Researcher: The target is glutathione S-transferase 1 from Spirurina: MPSYKLYYFDMMGRAETIRLIFAQAGIPYEDFRIQKEDWPTKYKSKMPFGQVPVLEVDGKMLSQSTAIALYLAKKFDLVGENEWEFAQVEELFGVATDLTTHALPWFKCEDAAKKKELMADFEREHLIPTFRRLEGILATNNTGYFVGKRLTAADLNMLCMIGLFGSLFPNSIVRLTHLIHFKDRMMTLPKIKEWIETRPKTDF

The starting nanobody, numbered sequentially along its chain, is: EVQLVESGGGLVQPGRSLTLSCAASGFTISGYILGWYRQAPGKQRELVAAISGVGTGYADSVKGRFTISRDNAKNSIYLQMNSLRPEDTALYYCAAERLMDFRVYWGQGTQVTVSS

A model of the two together, with the target as the first chain:
């Protein structure tokens, strides 16, 4: 069995989908949470592209959160039943990345008035339309999963996205019954529930 | 030791108003996503209203009639219910969730009955 070590900060952030994949698979790993003061002096220069998350597998390092997630998803049978379903898993990772990229301006904004304006623009232009499309995907698939008939890494990634943006922007989700029921259903998965209940508590 | 305790329910005539209150203890509601749910007999529990640090959201059936609010100093959540209808009859639950924790803390519920 490979030795796994995940490098990230003490937060959910871009690492949490990876942690959920490990939890669902029941595969042990070292959840290494870098202190921010140690990052620039001890860790940044050791990372393949000077960024985290990084996954170390038997001493070999892989960067990029989506690449790490999909690598593990293939190893742990969380990629769907065929090439088309795997393409749909990749598509949904891309949708999530697009959404978080659009969130960056307000996430980084220090001016309270400007931040409120940026958040409203983000919700109207990106979040609401994306969540409506995701609602339609769940409704059409009608299996309880985003892709195919089984749990995939896309579901775990969407749980993070819905948990972050759906809760923060209640108007974006309150009428989307398939997304709400999906969130509840994911919390019935024993290994996911156990991880979420026992993981370190962080704001983001 | 976390508790949410609802109050303010009761029997009320159609067209009247009612204010539900929810007192939180064992945690501070600031930083939480707060909501009101309701469940009529034989029906699924439905999200009625939610409030975060960013904004509010309302179910279509109550939009324009209900208002969710919070008072961080009193560690309390409120639901102002105006223009009540018989179909609003339900057990109303206060709920609190920390962002991405997915663990929802529930109150025990307060009954609202709207009938002539």
């Amino acid at each position: 069995m490979p030795s796994y070590k995940l490098y990230y900060f003490d937060m959910m952030g871009r690492a949490e989908t990876i942690r959920l994949i490990f939890a669902q698979a029941g595969i042990p790993y070292e959840d290494f949470r870098i202190q921010k003061e140690d990052w620039p002096t001890k860790y940044k220069s050791k990372m393949p592209f000077g960024q985290v998350p990084v996954l170390e597998v038997d001493g070999k390092m892989l960067s990029q959160s989506t690449a790490i997630a999909l690598y593990l998803a293939k190893k742990f049978d969380l990629v769907g039943e065929n090439e088309w379903e795997f393409a749909q898993v990749e598509e949904l990772f891309g949708v999530a990345t697009d959404l978080t990229t659009h969130a960056l301006p307000w996430f980084k904004c220090e001016d309270a008035a400007k931040k409120k304006e940026l958040m409203a623009d983000f919700e109207r232009e990106h979040l609401i339309p994306t969540f409506r499309r995701l609602e339609g995907i769940l409704a059409t698939n009608n299996t309880g999963y985003f892709v195919g008939k089984r749990l995939t890494a896309a579901d775990l990634n969407m749980l993070c996205m819905i948990g972050l943006f759906g809760s923060l922007f209640p108007n974006s989700i309150v009428r989307l019954t398939h997304l709400i029921h999906f969130k509840d259903r994911m919390m019935t998965l024993p290994k996911i529930k156990e991880w979420i209940e026992t993981r370190p508590k962080t704001d983001f | 030791e976390v508790q949410l305790v609802e109050s303010g329910g009761g029997l009320v005539q159609p067209g009247r108003s009612l204010t539900l209150s929810c007192a939180a203890s064992g945690f501070t509601i600031s930083g939480y996503i707060l909501g009101w749910y309701r469940q009529a007999p034989g029906k699924q529990r439905e999200l009625v209203a939610a409030i975060s640090g960013v904004g509010t959201g309302y179910a279509d059936s109550v939009k324009g009639r209900f208002t969710i609010s919070r008072d961080n100093a009193k560690n309390s959540i409120y639901l102002q219910m105006n223009s009540l209808r018989p179909e609003d009859t339900a057990l109303y639950y206060c709920a609190a969730e920390r962002l991405m924790d997915f663990r929802v803390y529930w109150g025990q519920g307060t009954q609202v009955t709207v009938s002539s």

Modeller: All structures and binding outcomes here are computed predictions, not measurements.

Researcher: What does the first step, p.Arg98Lys + p.Asp101Asn in the binder's CDR3, do?

Modeller: It ranks higher and becomes the incumbent. Position 98 loses its salt bridge to target Asp203, while Asn101 only grazes target Ile196, Arg199 and Lys201. Elsewhere, binder Glu97 gains a hydrogen bond to target Ser167, and binder Met100 a backbone one to target Gly163. The loop may settle better, though neither replacement can be credited alone.

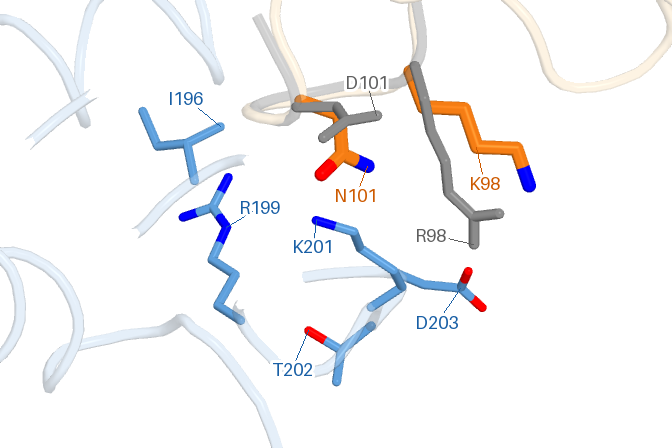
p.Arg98Lys + p.Asp101Asn, with old side chains gray, new ones orange, and target residues including Arg199 and Asp203 blue. In every panel, a dashed line is a polar contact in that particular model; a bond that most other predictions lack is treated as absent in the text.

Researcher: And p.Leu99Ile, in the same loop?

Modeller: A predicted loss. Isoleucine keeps target Leu164 and Leu168 but trades Ser167 for Phe204, and binder Glu97 loses its bond to that serine. Branching nearer the backbone may fit this helix less well.

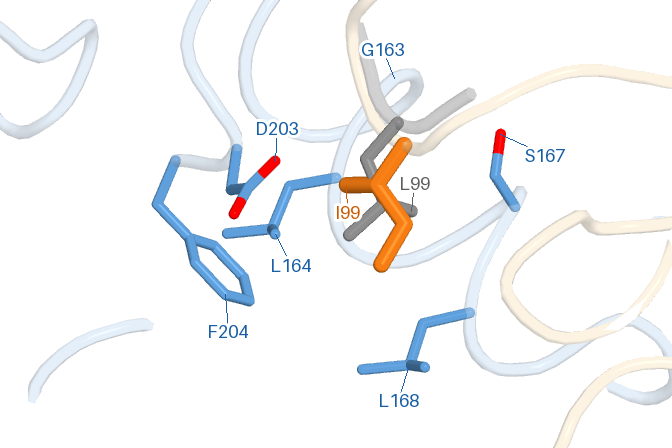
p.Leu99Ile beside target Leu164, Ser167, Leu168 and Phe204.

Researcher: What about its neighbour, p.Met100Phe?

Modeller: Predicted affinity decreases. Methionine lies against target Met12, Glu16, Cys160, Gly163 and Leu164. The ring keeps Met12 and Leu164 and adds Phe204, but gives up the rest, including the Gly163 backbone bond. Here a flexible chain seems to fit better.

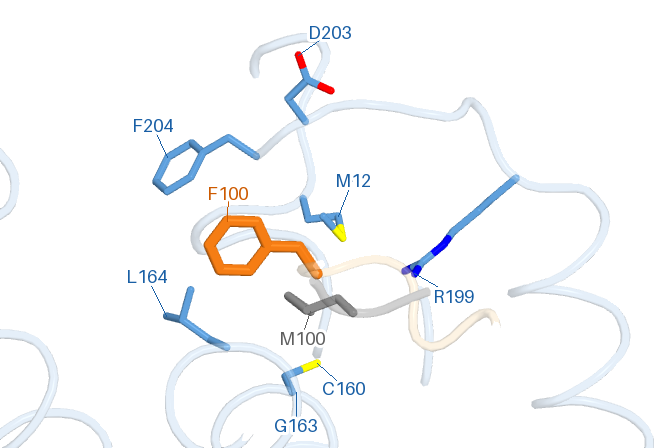
p.Met100Phe among target Met12, Cys160, Gly163, Leu164 and Phe204.

Researcher: How does p.Ile33Ala + p.Arg103Gly, in CDR1 and CDR3, fare?

Modeller: It ranks about level, so the incumbent stays. Alanine still meets target Ser167, and the arginine has no stable contact to lose. Binder Leu99 leaves target Leu164 and the bond to target Gly163 goes, with no evident net cost.

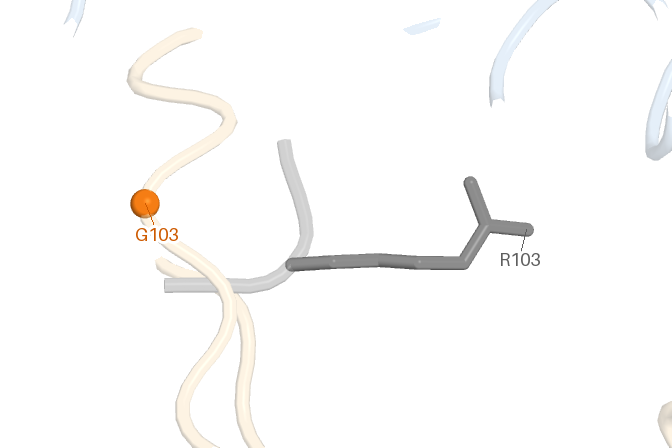
p.Arg103Gly, with the old binder overlaid on the new pose and no target residue near enough to draw.

Researcher: And p.Ser52Ala + p.Thr56Ser, in CDR2?

Modeller: The modelled interaction gets weaker, and the pose changes. Alanine lacks the hydroxyl that bonds to the backbone of target Leu168, while position 56 drifts from brushing target Pro170 and Asn171 to Val174 and Arg175. The lost bond is a plausible cause, but is not isolated.

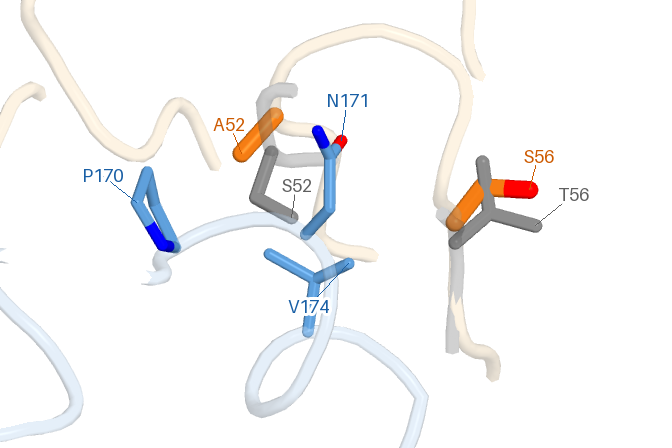
p.Ser52Ala + p.Thr56Ser near target Pro170, Asn171 and Val174, with the old binder overlaid on the new pose.

Researcher: What comes of p.Thr56Tyr + p.Met100Trp?

Modeller: A large predicted loss. The binder cannot be placed reliably, so its new contacts are unknown. Tryptophan may be too bulky for methionine's spot by target Gly163, though the tyrosine could also be responsible.

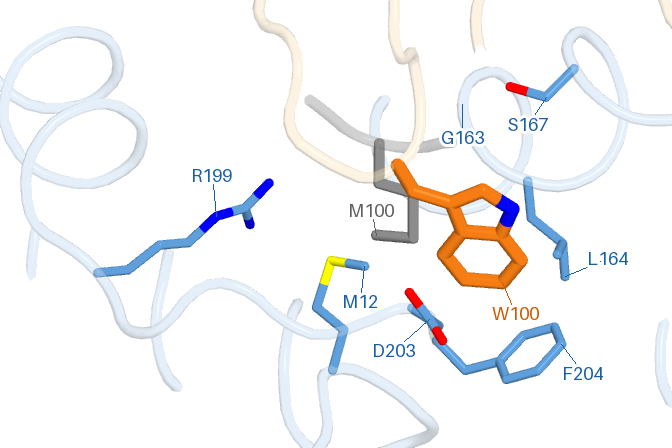
p.Met100Trp with target Met12, Gly163, Leu164 and Phe204.

Researcher: And p.Ile33Leu + p.Gly57Arg, in CDR1 and CDR2?

Modeller: It ranks far lower, with no dependable pose. The incumbent's Gly57 skims target Pro170, Asn171 and Val174, where a long side chain may lack room. Leucine's effect near target Ser167 cannot be separated out.

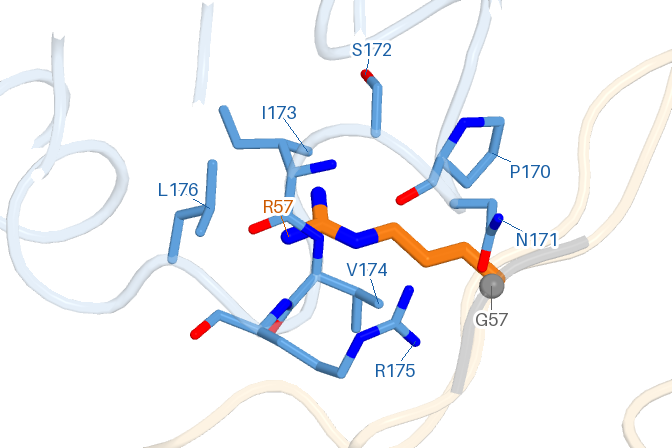
p.Gly57Arg, superimposed on the earlier pose, by target Pro170, Asn171 and Val174.

Researcher: What does p.Arg103Leu do alone?

Modeller: Predicted affinity decreases sharply. Arginine has no steady partner, and leucine only grazes target Glu197, so local contacts explain little. Binder Ser52 stops packing against target Leu168 and the bond to target Gly163 disappears, suggesting an indirect effect on how the binder sits.

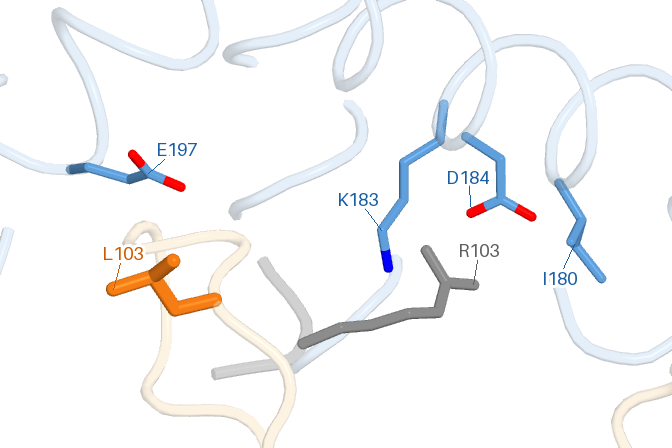
p.Arg103Leu with target Ile180, Lys183, Asp184 and Glu197.

Researcher: And p.Glu97Gln + p.Met100Phe, both in CDR3?

Modeller: This is expected to hurt badly, and no trustworthy pose emerges. Glutamine removes the charge behind a salt bridge to target Lys183, which probably compounds the cost of phenylalanine alone.

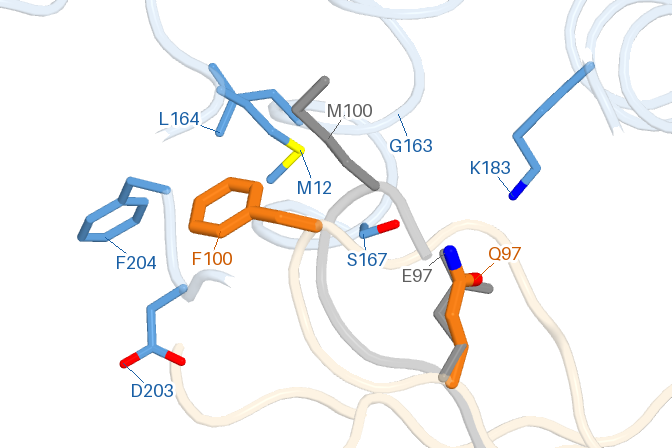
p.Glu97Gln + p.Met100Phe near target Leu164, Ser167 and Lys183.

Researcher: How about p.Met100Phe + p.Arg103Glu?

Modeller: The modelled interaction gets much weaker. The ring rests on target Leu164, Leu168 and Asp203, without methionine's backbone bonds to Gly163 and Arg199, and glutamate scarcely reaches target Lys201. Binder Ser52 and Leu99 also lose packing. The drop exceeds that of phenylalanine alone, so the charge reversal appears to add harm.

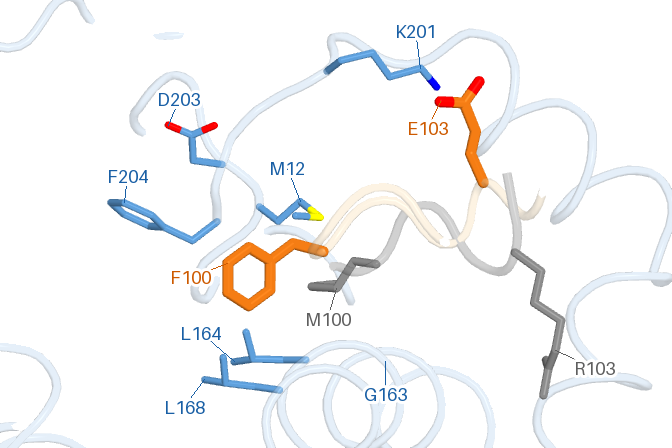
p.Met100Phe + p.Arg103Glu beside target Leu164, Leu168, Lys201 and Asp203.

Researcher: And p.Gly57Tyr + p.Arg103Asn?

Modeller: It ranks far lower, and its placement is uncertain. Crowding against the target's Pro170 to Val174 stretch and removal of the arginine are both possible reasons.

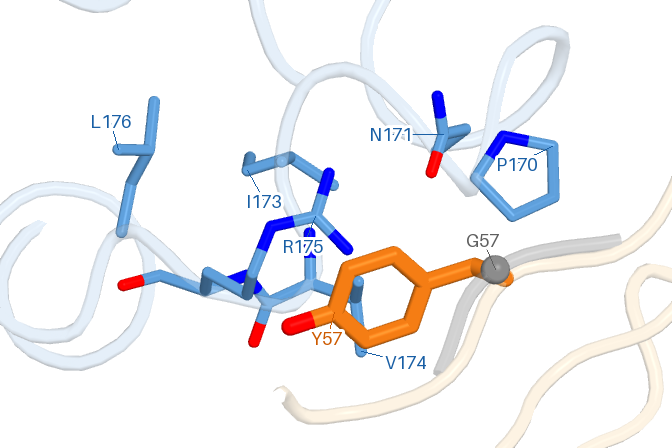
p.Gly57Tyr, superimposed on the earlier pose, near target Pro170, Asn171 and Val174.

Researcher: What about p.Ile33Gly + p.Met100Phe?

Modeller: A predicted gain, and both replacements enter the incumbent. Gly33 now hardly meets target Ser167, while Phe100 lies on a hydrophobic patch of target Leu164, Leu168 and Phe204. Binder Asn101 and Phe102 engage target Arg199, and binder Glu97 packs against Ser167 instead of bonding to it. Binder Ala50 loses target Pro170, and binder Asp60 its salt bridge to target Arg175. Since phenylalanine alone ranks lower, removing bulk at 33 may let CDR3 accommodate the ring.

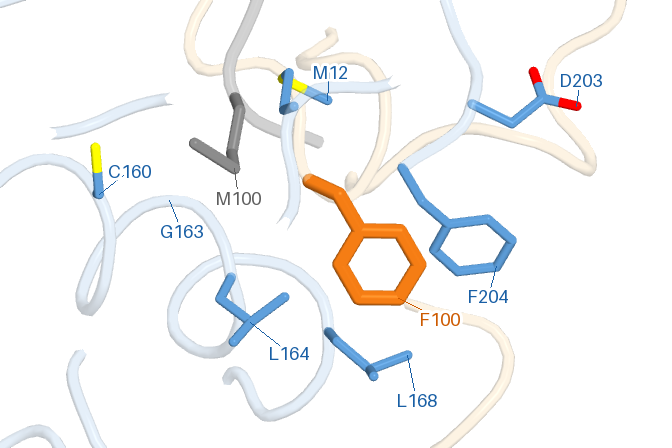
p.Met100Phe among target Leu164, Leu168 and Phe204.

Researcher: And p.Gly57Asn + p.Phe102Val, in CDR2 and CDR3?

Modeller: Predicted affinity decreases steeply, with no reliable pose. Binder Phe102 fills a largely hydrophobic site including target Leu159, Cys160, Met187 and Ile196. Valine probably underfills it, although losing Gly57 may matter too.

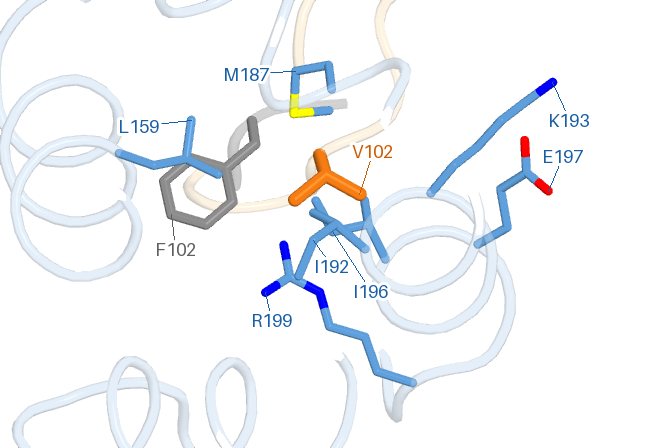
p.Phe102Val, superimposed on the earlier pose, with target Leu159, Met187 and Ile196.

Researcher: What does p.Ile51Tyr + p.Gly57Ala do in CDR2?

Modeller: It brings a large predicted loss and leaves the pose unresolved. Both original residues only brush target Pro170, so added bulk might crowd that surface or distort the loop.

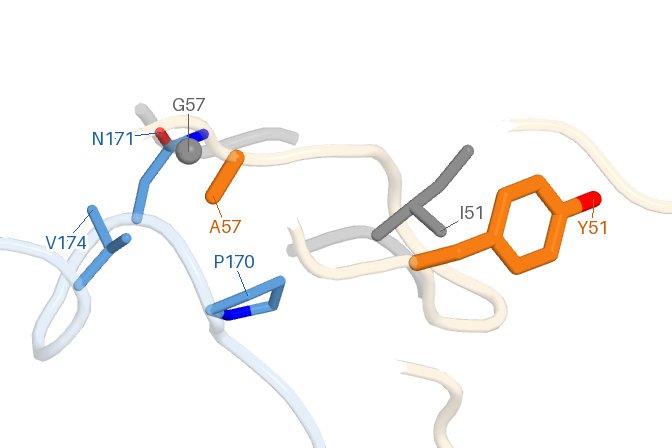
p.Ile51Tyr + p.Gly57Ala by target Pro170, Asn171 and Val174.

Researcher: And p.Val104Arg, in CDR3?

Modeller: The modelled interaction gets stronger, making this the incumbent. Valine has no lasting contact, whereas arginine forms a salt bridge with target Asp184, apparently outweighing the like charge of target Lys183 nearby. Binder Glu97 regains its bond to target Ser167, while binder Phe102 leaves target Arg199.

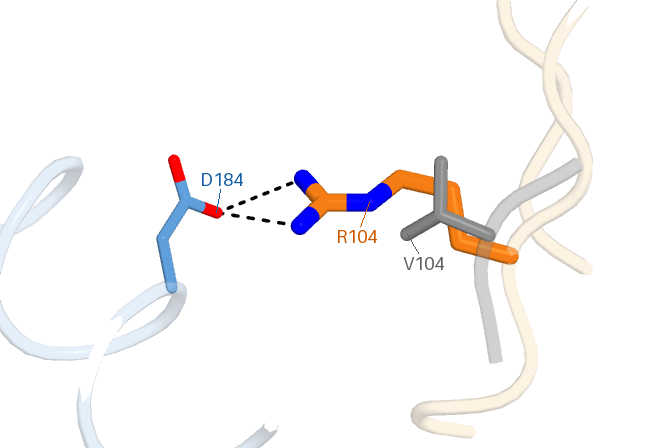
p.Val104Arg with target Asp184.

Researcher: How does p.Gly33Ser + p.Ala59Trp, in CDR1 and CDR2, fare?

Modeller: It ranks lower. Serine bonds to the backbone of target Ser167, tryptophan leans on target Arg175, and binder Asp60 recovers its bridge to that arginine. However, a salt bridge that the incumbent's Lys98 makes with target Asp203 is lost. The contacts do not clearly explain the result.

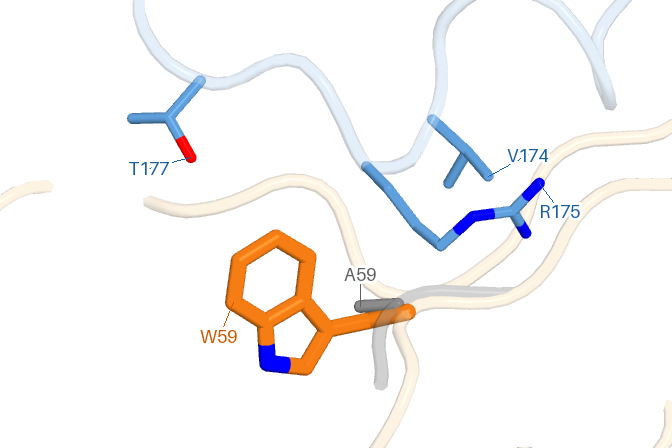
p.Ala59Trp near target Val174, Arg175 and Thr177.

Researcher: And p.Glu97Arg + p.Arg103Tyr?

Modeller: That is expected to hurt greatly. Arg97 still bonds to target Ser167 but faces target Lys183 with a like charge, probably turning attraction into repulsion. Position 103 moves from target Lys201 to Glu197, and binder Asn101 loses its contacts with target Met12 and Thr202. Either replacement could contribute.

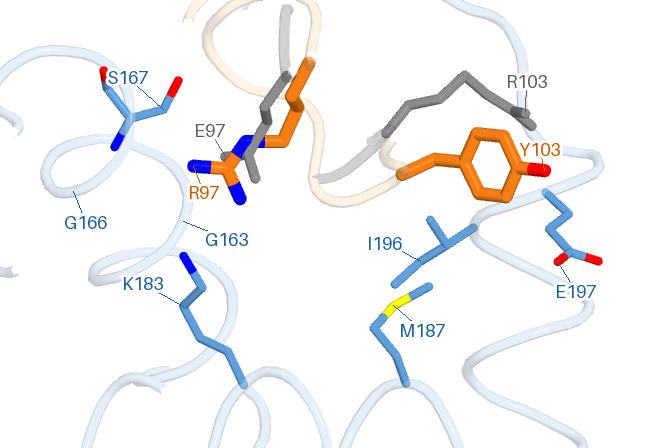
p.Glu97Arg + p.Arg103Tyr with target Ser167, Lys183 and Glu197.

Researcher: Which design is best overall?

Modeller: The one carrying p.Ile33Gly + p.Arg98Lys + p.Met100Phe + p.Asp101Asn + p.Val104Arg, which ranks far higher than the start and has a confidently predicted interface.

Its sequence is: EVQLVESGGGLVQPGRSLTLSCAASGFTISGYGLGWYRQAPGKQRELVAAISGVGTGYADSVKGRFTISRDNAKNSIYLQMNSLRPEDTALYYCAAEKLFNFRRYWGQGTQVTVSS

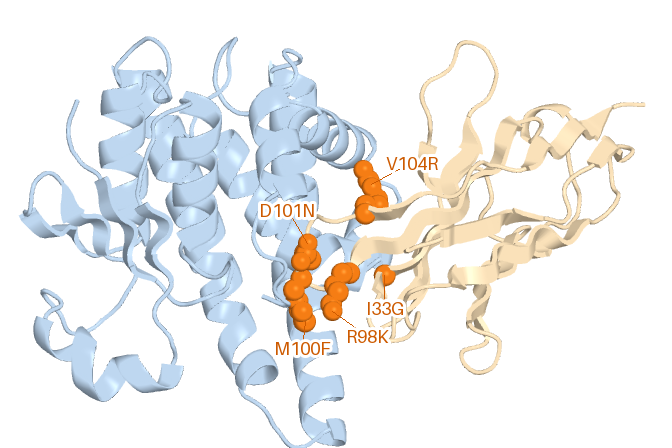
The whole final complex, target pale blue and binder pale orange, with side chains that differ from the start as orange spheres.

Researcher: What does this target want from a binder?

Modeller: The predictions favor a hydrophobic CDR3 centre: Leu99 on target Ser167 and Leu168, Phe102 among target Leu159, Met187 and Ile196, and Phe100 on target Leu164 and Phe204, a ring that helps only alongside binder Gly33. Around it they favor complementary charges, with binder Glu97, Lys98 and Arg104 meeting target Lys183, Asp203 and Asp184 respectively. In CDR2 they favor a hydroxyl at 52 and glycine at 57.

They disfavor isoleucine at 99, and leucine or glutamate in place of Arg103. Designs that add a side chain at 57, remove the acid at 97, put tryptophan at 100 or shrink 102 all rank far lower, though each of those warnings rests on paired replacements.